User: The target is a helix-turn-helix protein from the Terrabacteria group, possibly one domain of a longer chain. The binder is an antibody Fv.

Target sequence: MIKSEPRLWLIEKRGANNQQEVASKAGIDRSFYSQIENGSRNPSVNTAKKIAKALNFEWTLFFNQYGGDRQQ

Starting Fv: VH: EVQLVESGGGLVQPGGSLKLSCAASGFTFSNYYMNWVRQAPGKGLEWVARIPIKPLNYDTYYADSVKDRFTISRDDSKNTAYLQMNNLKTEDTAVYYCARGNLSRGYALDYWGQGTLVTVSS VL: QTVVTQEPSLTVSPGGTVTLTCGSSTGAVTARNGANWVQQKPGQAPRGLIGSTNKRLSGTPARFSGSLLGGKAALTLSGVQPEDEAEYYCLLWYPGRGVFGGGTKLTVL

Predicted complex (target, then binder):
Amino acid sequence: MIKSEPRLWLIEKRGANNQQEVASKAGIDRSFYSQIENGSRNPSVNTAKKIAKALNFEWTLFFNQYGGDRQQ
Amino acid sequence: EVQLVESGGGLVQPGGSLKLSCAASGFTFSNYYMNWVRQAPGKGLEWVARIPIKPLNYDTYYADSVKDRFTISRDDSKNTAYLQMNNLKTEDTAVYYCARGNLSRGYALDYWGQGTLVTVSS
Amino acid sequence: QTVVTQEPSLTVSPGGTVTLTCGSSTGAVTARNGANWVQQKPGQAPRGLIGSTNKRLSGTPARFSGSLLGGKAALTLSGVQPEDEAEYYCLLWYPGRGVFGGGTKLTVL
Repeated sequence: MIKSEPRLWLIEKRGANNQQEVASKAGIDRSFYSQIENGSRNPSVNTAKKIAKALNFEWTLFFNQYGGDRQQ
Repeated sequence: EVQLVESGGGLVQPGGSLKLSCAASGFTFSNYYMNWVRQAPGKGLEWVARIPIKPLNYDTYYADSVKDRFTISRDDSKNTAYLQMNNLKTEDTAVYYCARGNLSRGYALDYWGQGTLVTVSS
Repeated sequence: QTVVTQEPSLTVSPGGTVTLTCGSSTGAVTARNGANWVQQKPGQAPRGLIGSTNKRLSGTPARFSGSLLGGKAALTLSGVQPEDEAEYYCLLWYPGRGVFGGGTKLTVL
């Protein structure tokens, strides 16, 4: 059952690192990171910045509507 | 109205080069991934390359069949994506489409151009 | 080498229901593959129908629906119309690359 959209861009940025490695760098639980990655939870701004620093991208990607024209 | 228009196709000999352009209008180009997809005559679709957006450092990705020969790029100020094709081979003969990638919809290729034909023949 | 597999052809009567499938050589297809469905009519450019497994894209008729079924991505057409006769490609995303299936030619008879 699909209830949320995985953040495929985040999965791609993680690359060869496992989720635990990224979660450790970001100072959060692996299970929380997994929920952010699968789209079931949104990070706070502070958590977004930590993940973005760990994976080298702009943290605002979590919150802006990049590439997302609304359907209707 | 979203529009994508490819140009730059033509006839080229093996070993030659071409640069394709994809002119975009009707949307905020800098917010979307851009992709090239090709279709050899009478064959199916093959994904070729993707260029993401500035927040993802424009890091490009390529199909193995074109890696090190093709370079995808974009100029957000001109609303244009490009595909530089070097060392062309006969198996690169195809219609080349650009397609807009929707980040929030699993990289969905929601809008496509009409394509430009590249023929690699001696 | 990753292979994405679709039925080569299917036939359906007008008004009928048909399901096209899309399997991955790497294992079960999941939401992380962001399955896309693309329609192409003869002599025309492709048109996006479905992204992210089950999300209809702009202009996609409601008779098209996407799902995960038995470890594959699936496209179901309910109440098929003659104009649905086309080739249908699935596209699966993997980290750093996309792979199209070979396409399914749908004949409406």

What site does the antibody cover?

Reply: The structures and binding outcomes here all come from computational prediction, with nothing measured. Binder residues carry VH or VL and are numbered sequentially along each chain; unprefixed residues are the target's.

The site combines a helical face bearing Leu8, Trp9, Glu12 and Lys13 with loops at Asn56 to Glu58 and Tyr66 to Asp69. VH reaches all three, while VL sits around Pro6, Leu8 and Ile11. Each mutant is compared with the template, the best design so far.

User: Which way does affinity move with VL Ser52→Lys?

Reply: It is predicted to stay about level, so the template stands. This CDR-L2 serine only grazes Glu5, whereas lysine lies against it and forms a salt bridge. VH Ser104 also gains a hydrogen bond to the Gly67 backbone. The new charge pair may only just repay the cost of shedding water and ordering a flexible side chain.

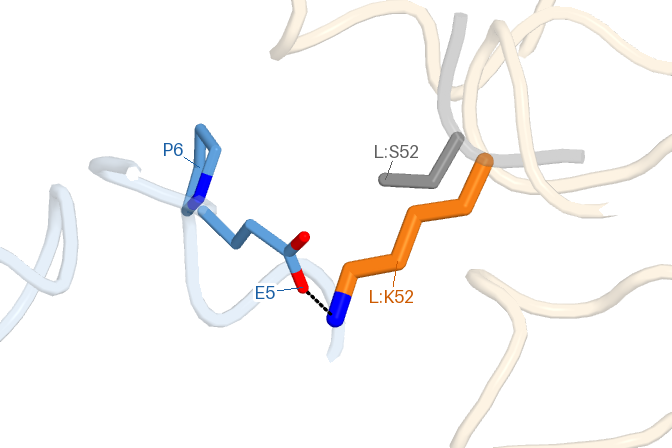
VL Ser52→Lys is shown near Glu5 and Pro6, with the old side chain gray, the new one orange and target residues blue. Here and below, any dashes link polar atoms that lie close in one sampled model; only those that persist from model to model count as bonds in the text.

User: Should we expect VH Asn57→Arg + VH Asn102→Asp to improve the binder?

Reply: Yes, improvement is expected, and this becomes the template. In CDR-H2, VH Asn57 only hydrogen-bonds to the Asn56 backbone. The longer, positive arginine bonds to Asn56, rests against it and Phe57, and forms a salt bridge with Glu58.

In CDR-H3, VH 102 trades a hydrogen bond to the Gly67 backbone for packing there and a bond to the Gly68 backbone, which VH Ser104 now also reaches. This mutant alone cannot divide the credit between the swaps.

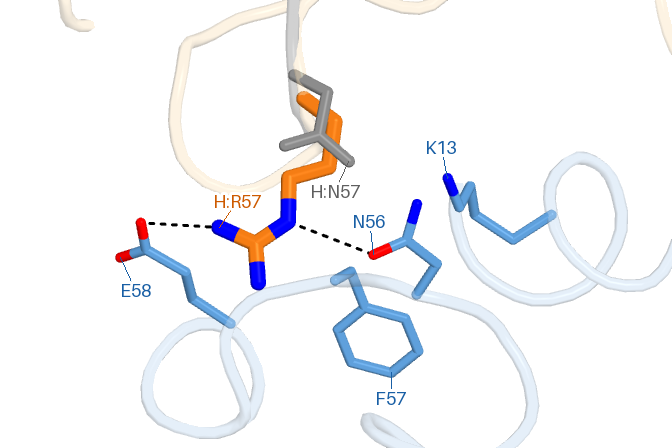
VH Asn57→Arg is shown with target Lys13, Asn56, Phe57 and Glu58.

User: Sort VH Arg57→Asn into one of three bins: stronger, weaker or no change.

Reply: Weaker, by prediction, so arginine stays. Asparagine falls back on its bond to the Asn56 backbone, without the packing or the Glu58 salt bridge. Because VH Asp102 is still present, this isolates a contribution from the arginine.

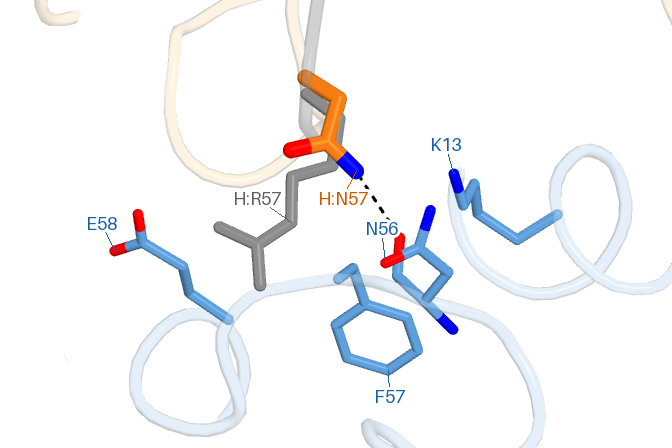
VH Arg57→Asn is shown with target Lys13, Asn56, Phe57 and Glu58.

User: What would you expect VH Asp102→Asn + VH Tyr107→Gly to do to binding, if anything?

Reply: Probably nothing much, according to the model, and the pair is not kept. VH Asn102 only brushes Gly67 and loses the Gly68 bond. Also in CDR-H3, glycine gives up the tyrosine's packing and hydrogen bonds with Leu8, Trp9 and Glu12. The bonds from VH Ser104 to Gly68 and VL Gly96 to Glu12 go too, as does VL Arg32's contact with Pro6. These losses don't explain a level result; the swaps might offset each other.

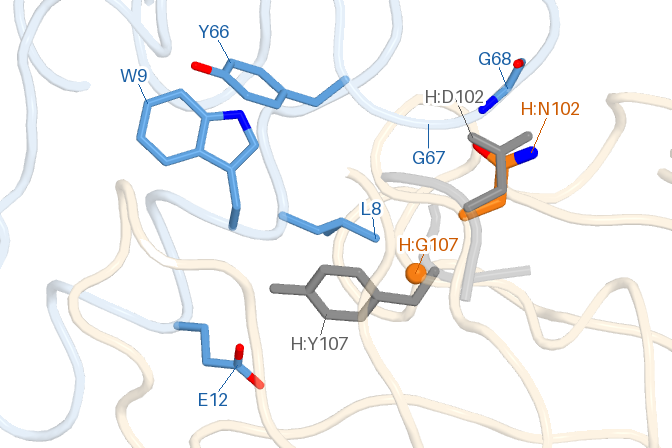
VH Asp102→Asn + VH Tyr107→Gly is shown with target Leu8, Trp9, Glu12 and Tyr66 to Gly68.

User: So if I introduce VH Tyr32→Thr, does binding go down?

Reply: Yes, predicted binding drops sharply, and tyrosine stays. This CDR-H1 residue lies against Gly67 and hydrogen-bonds to Asp69. With threonine, the model cannot place the antibody reliably. A short, branched side chain probably cannot cover the glycine's exposed backbone as a flat ring does.

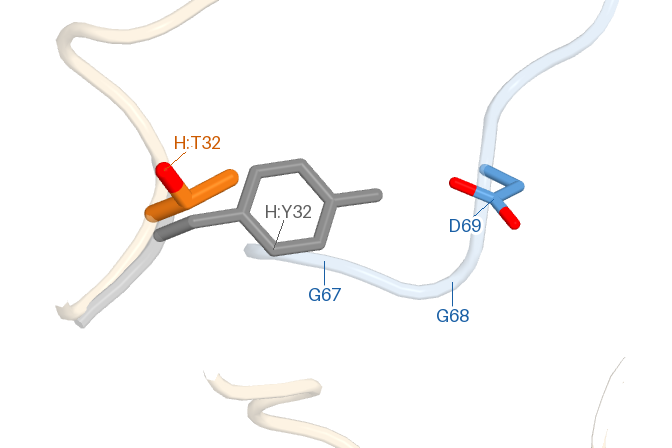
VH Tyr32→Thr is overlaid on the template's pose beside target Gly67, Gly68 and Asp69.

User: Which direction does affinity take with VH Arg57→Pro?

Reply: Steeply downward in the prediction, so the swap is dropped. No dependable complex emerges. Proline cannot supply arginine's salt bridge to Glu58 or donate a hydrogen bond to Asn56, and its ring may also distort CDR-H2.

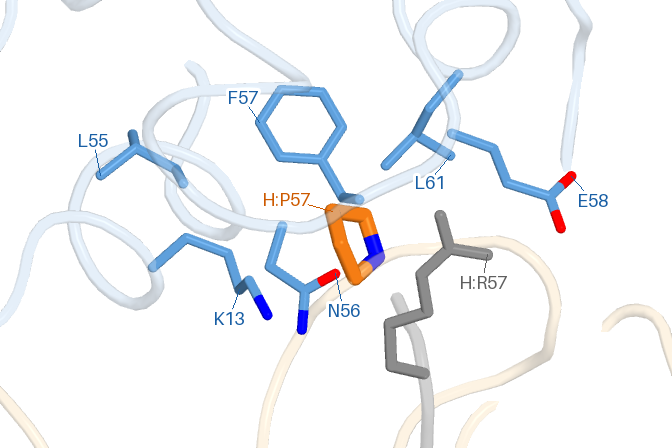
VH Arg57→Pro is overlaid on the template's pose near target Lys13, Asn56, Phe57 and Glu58.

User: If we introduce VH Pro55→Leu + VL Ala31→Leu, should the binder improve?

Reply: No, expect a large decline, and neither swap is kept. In CDR-H2, VH Leu55 retains proline's backbone bond to Glu58 and its packing against Glu58 and Tyr66, and adds Leu61. In CDR-L1, VL Leu31 touches Pro6 as alanine does. However, the antibody shifts, separating VH Ile53 from Tyr66 and VH Asp102 from Gly67 and Gly68. Extra bulk at either position could be responsible.

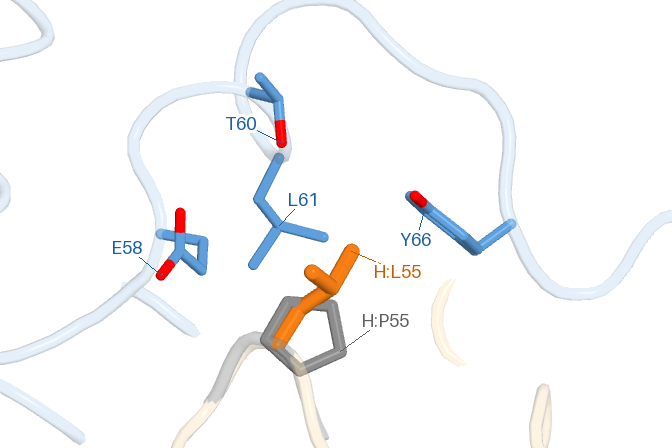
VH Pro55→Leu is shown with target Glu58, Thr60, Leu61 and Tyr66.

User: Is VH Leu103→Phe a stronger binder, a weaker one or no different?

Reply: A much weaker one, as computed, so leucine remains. It reaches from CDR-H3 to both Trp9 and Tyr66. Phenylalanine yields no trustworthy arrangement, which suggests that this hydrophobic spot has too little room for a rigid ring.

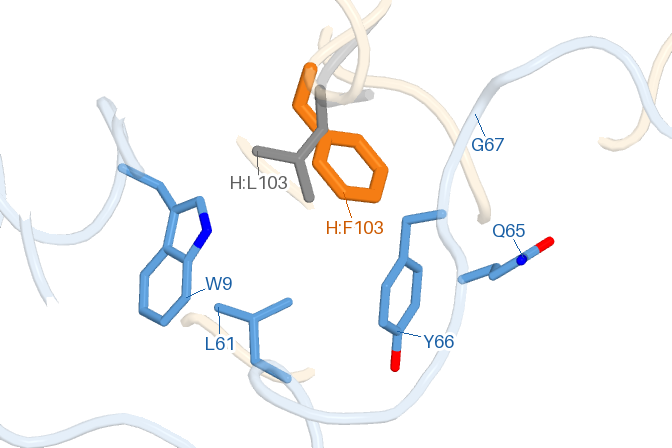
VH Leu103→Phe is overlaid on the template's pose near target Trp9, Leu61 and Tyr66.

User: What should VH Pro55→Gln do to binding strength?

Reply: Little or nothing is expected, and the template keeps proline. Glutamine preserves the backbone bond to Glu58 and the packing against Glu58 and Tyr66. Its added hydrogen bond to Tyr66 brings no clear benefit, perhaps because it merely replaces one to water.

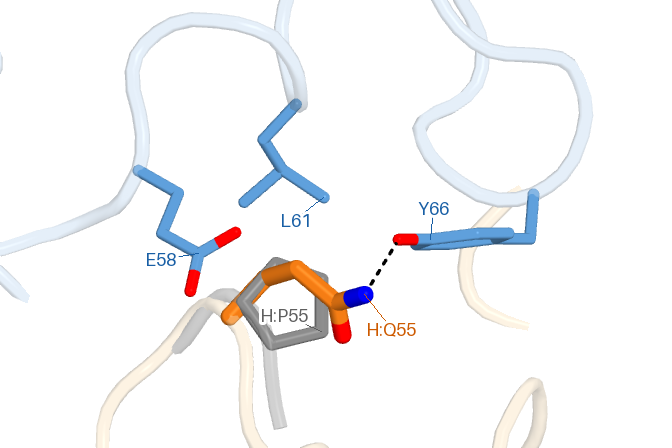
VH Pro55→Gln is shown with target Glu58, Leu61 and Tyr66.

User: Does binding go down with VH Tyr111→Asn?

Reply: No, it holds about steady in the model, and the template is unchanged. Neither residue makes lasting contact with the target from this end of CDR-H3. VH Tyr107 loses its packing against Glu12, apparently at little cost.

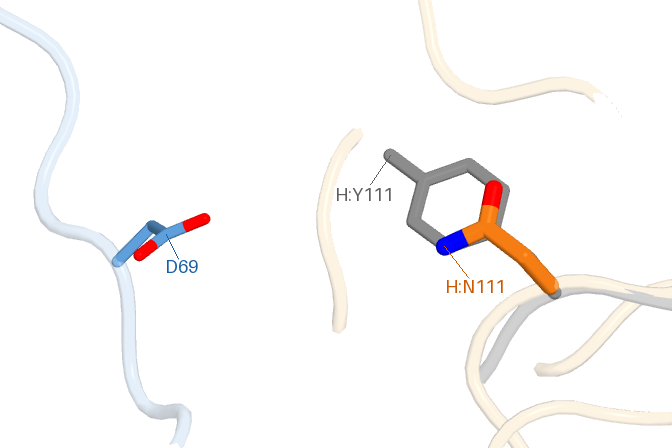
VH Tyr111→Asn is shown with target Asp69.

User: Where does affinity go with VH Tyr107→His?

Reply: Far downward, by prediction, so histidine is not adopted. Tyrosine packs and hydrogen-bonds along Leu8, Trp9 and Glu12, while the mutant has no reliable placement. Losing those contacts seems an insufficient reason, since the earlier double mutant tolerates glycine here. A polar imidazole may be costly to bury without suitable partners.

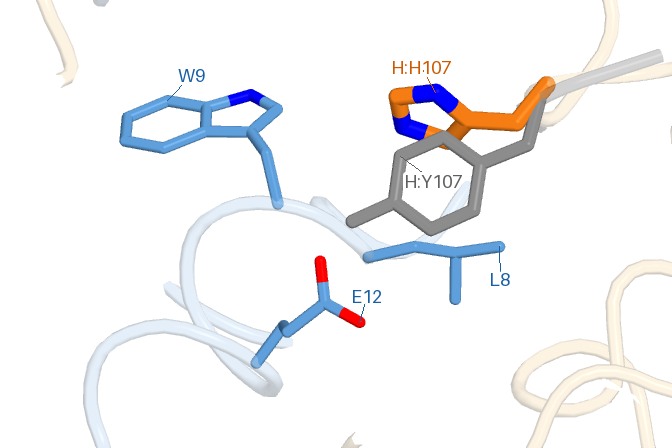
VH Tyr107→His is overlaid on the template's pose beside target Leu8, Trp9 and Glu12.

User: Should we expect an improvement from VH Arg57→Trp?

Reply: No, expect a severe decline, and arginine stays. The modelled complex is too uncertain to read contacts from. Tryptophan has no charge to pair with Glu58, and its broad ring may fit poorly where the flexible arginine runs along Asn56 and Phe57.

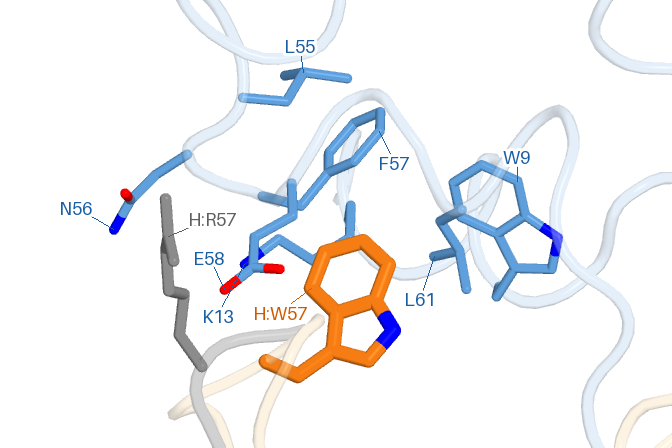
VH Arg57→Trp is overlaid on the template's pose near target Trp9, Lys13 and Asn56 to Glu58.

User: Which bin takes VL Gly98→Ser: stronger, weaker or unchanged?

Reply: Stronger in the prediction, making it the new template. Neither residue at this CDR-L3 position holds a contact with the target. Nearby VL Trp93, though, gains packing against Leu8, Ile11 and Glu12, while VH Tyr107 loses its bond to the Leu8 backbone. Serine is less flexible than glycine and may steady the loop in a shape that presents the tryptophan to the helix.

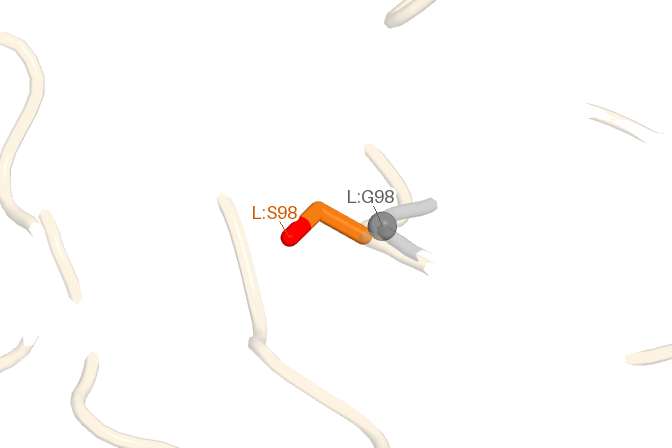
VL Gly98→Ser is shown with no target residue close enough to draw.

User: What effect, if any, do you expect from VH Arg57→Thr + VL Gly96→His?

Reply: The model points to weaker binding, so both are left behind. Threonine touches Asn56 and hydrogen-bonds to Lys13, but loses the Asn56 bond, the Phe57 packing and the Glu58 salt bridge. In CDR-L3, histidine keeps glycine's backbone bond to Glu12 and adds packing and another bond there. Losing arginine is the likelier cause, given the other swaps at that position, but the histidine's own effect is unresolved.

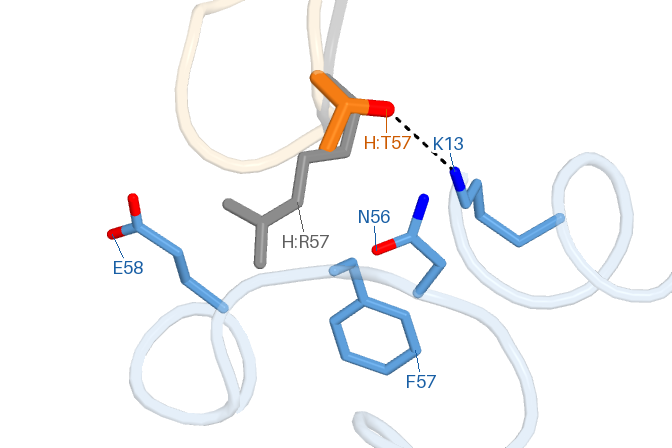
VH Arg57→Thr is shown with target Lys13, Asn56, Phe57 and Glu58.

User: So if I introduce VL Gly34→Leu, does binding drop?

Reply: No, predicted binding is about the same, and the template keeps glycine. From CDR-L1, leucine settles against Leu8, which glycine hardly reaches. VH Asp59 gains packing with Lys13, and VL Pro95 with Ile11. Meanwhile VH Asp102 loses Gly67, VH Leu103 loses Trp9 and VL Ala31 loses Pro6, so gains and losses may cancel.

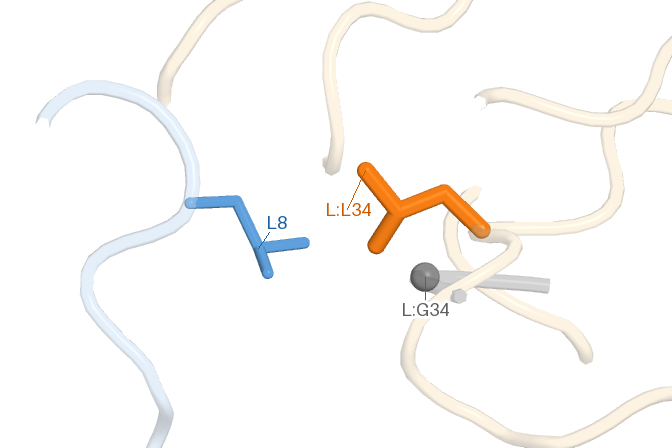
VL Gly34→Leu is shown with target Leu8.

User: Which way does affinity move with VH Tyr107→Gly alone?

Reply: Upward, as computed, and this becomes the template. Tyrosine's packing against Leu8 and Trp9 and its bond to the Trp9 backbone disappear, along with a bond from VL Ser52 to Glu5. Glycine makes no lasting contact, so the contacts don't explain the gain. It may relieve crowding or loop strain in a way histidine cannot. Unlike the earlier double mutant, this one has VH Asp102 and VL Ser98, and either could account for the different result.

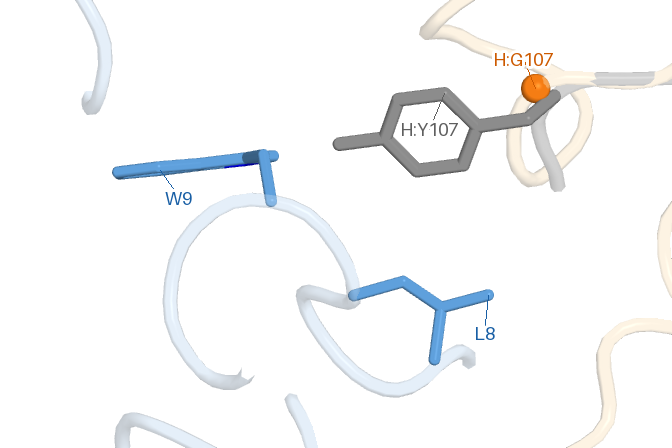
VH Tyr107→Gly is shown with target Leu8 and Trp9.

User: Which design is best overall, and what does this target want from a binder?

Reply: The best carries VH Asn57→Arg + VH Asn102→Asp + VH Tyr107→Gly + VL Gly98→Ser. It is predicted to bind far better than the start, with a confidently modelled interface.

Final Fv: VH: EVQLVESGGGLVQPGGSLKLSCAASGFTFSNYYMNWVRQAPGKGLEWVARIPIKPLRYDTYYADSVKDRFTISRDDSKNTAYLQMNNLKTEDTAVYYCARGDLSRGGALDYWGQGTLVTVSS VL: QTVVTQEPSLTVSPGGTVTLTCGSSTGAVTARNGANWVQQKPGQAPRGLIGSTNKRLSGTPARFSGSLLGGKAALTLSGVQPEDEAEYYCLLWYPGRSVFGGGTKLTVL

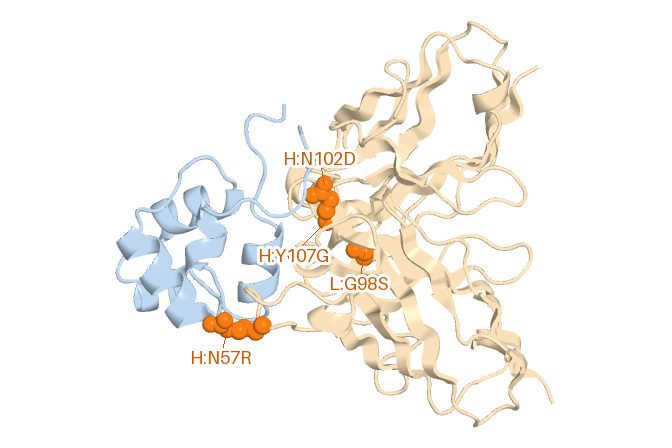
The final complex is shown with the target pale blue, the binder pale orange and side chains that differ from the start as orange spheres.

Along the target's loops, the predictions favor a long, positive arginine at VH 57 for Glu58, a tyrosine ring at VH 32 over Gly67, and a medium-sized aliphatic leucine at VH 103 against Trp9 and Tyr66. VH 55 bonds to Glu58 through its backbone and accepts proline or glutamine. VH Asp102 and VH Ser104 hold the Gly68 backbone, though the aspartate's benefit is never isolated.

On the helical face, they favor glycine at VH 107 and serine at VL 98, with the aromatic VL Trp93 covering Leu8, Ile11 and Glu12. VH Leu56 packs against Trp9, and salt bridges join VH Arg50 to Glu12, VH Asp59 to Lys13 and VL Arg32 to Glu37, though no mutant probes these.

They disfavor asparagine, proline, tryptophan and probably threonine at VH 57, threonine at VH 32, phenylalanine at VH 103, histidine at VH 107, and leucines together at VH 55 and VL 31. Extra contacts at VL 52 or VL 34 bring no clear predicted gain, which suggests that the fit of whole loops matters more here than any one added contact.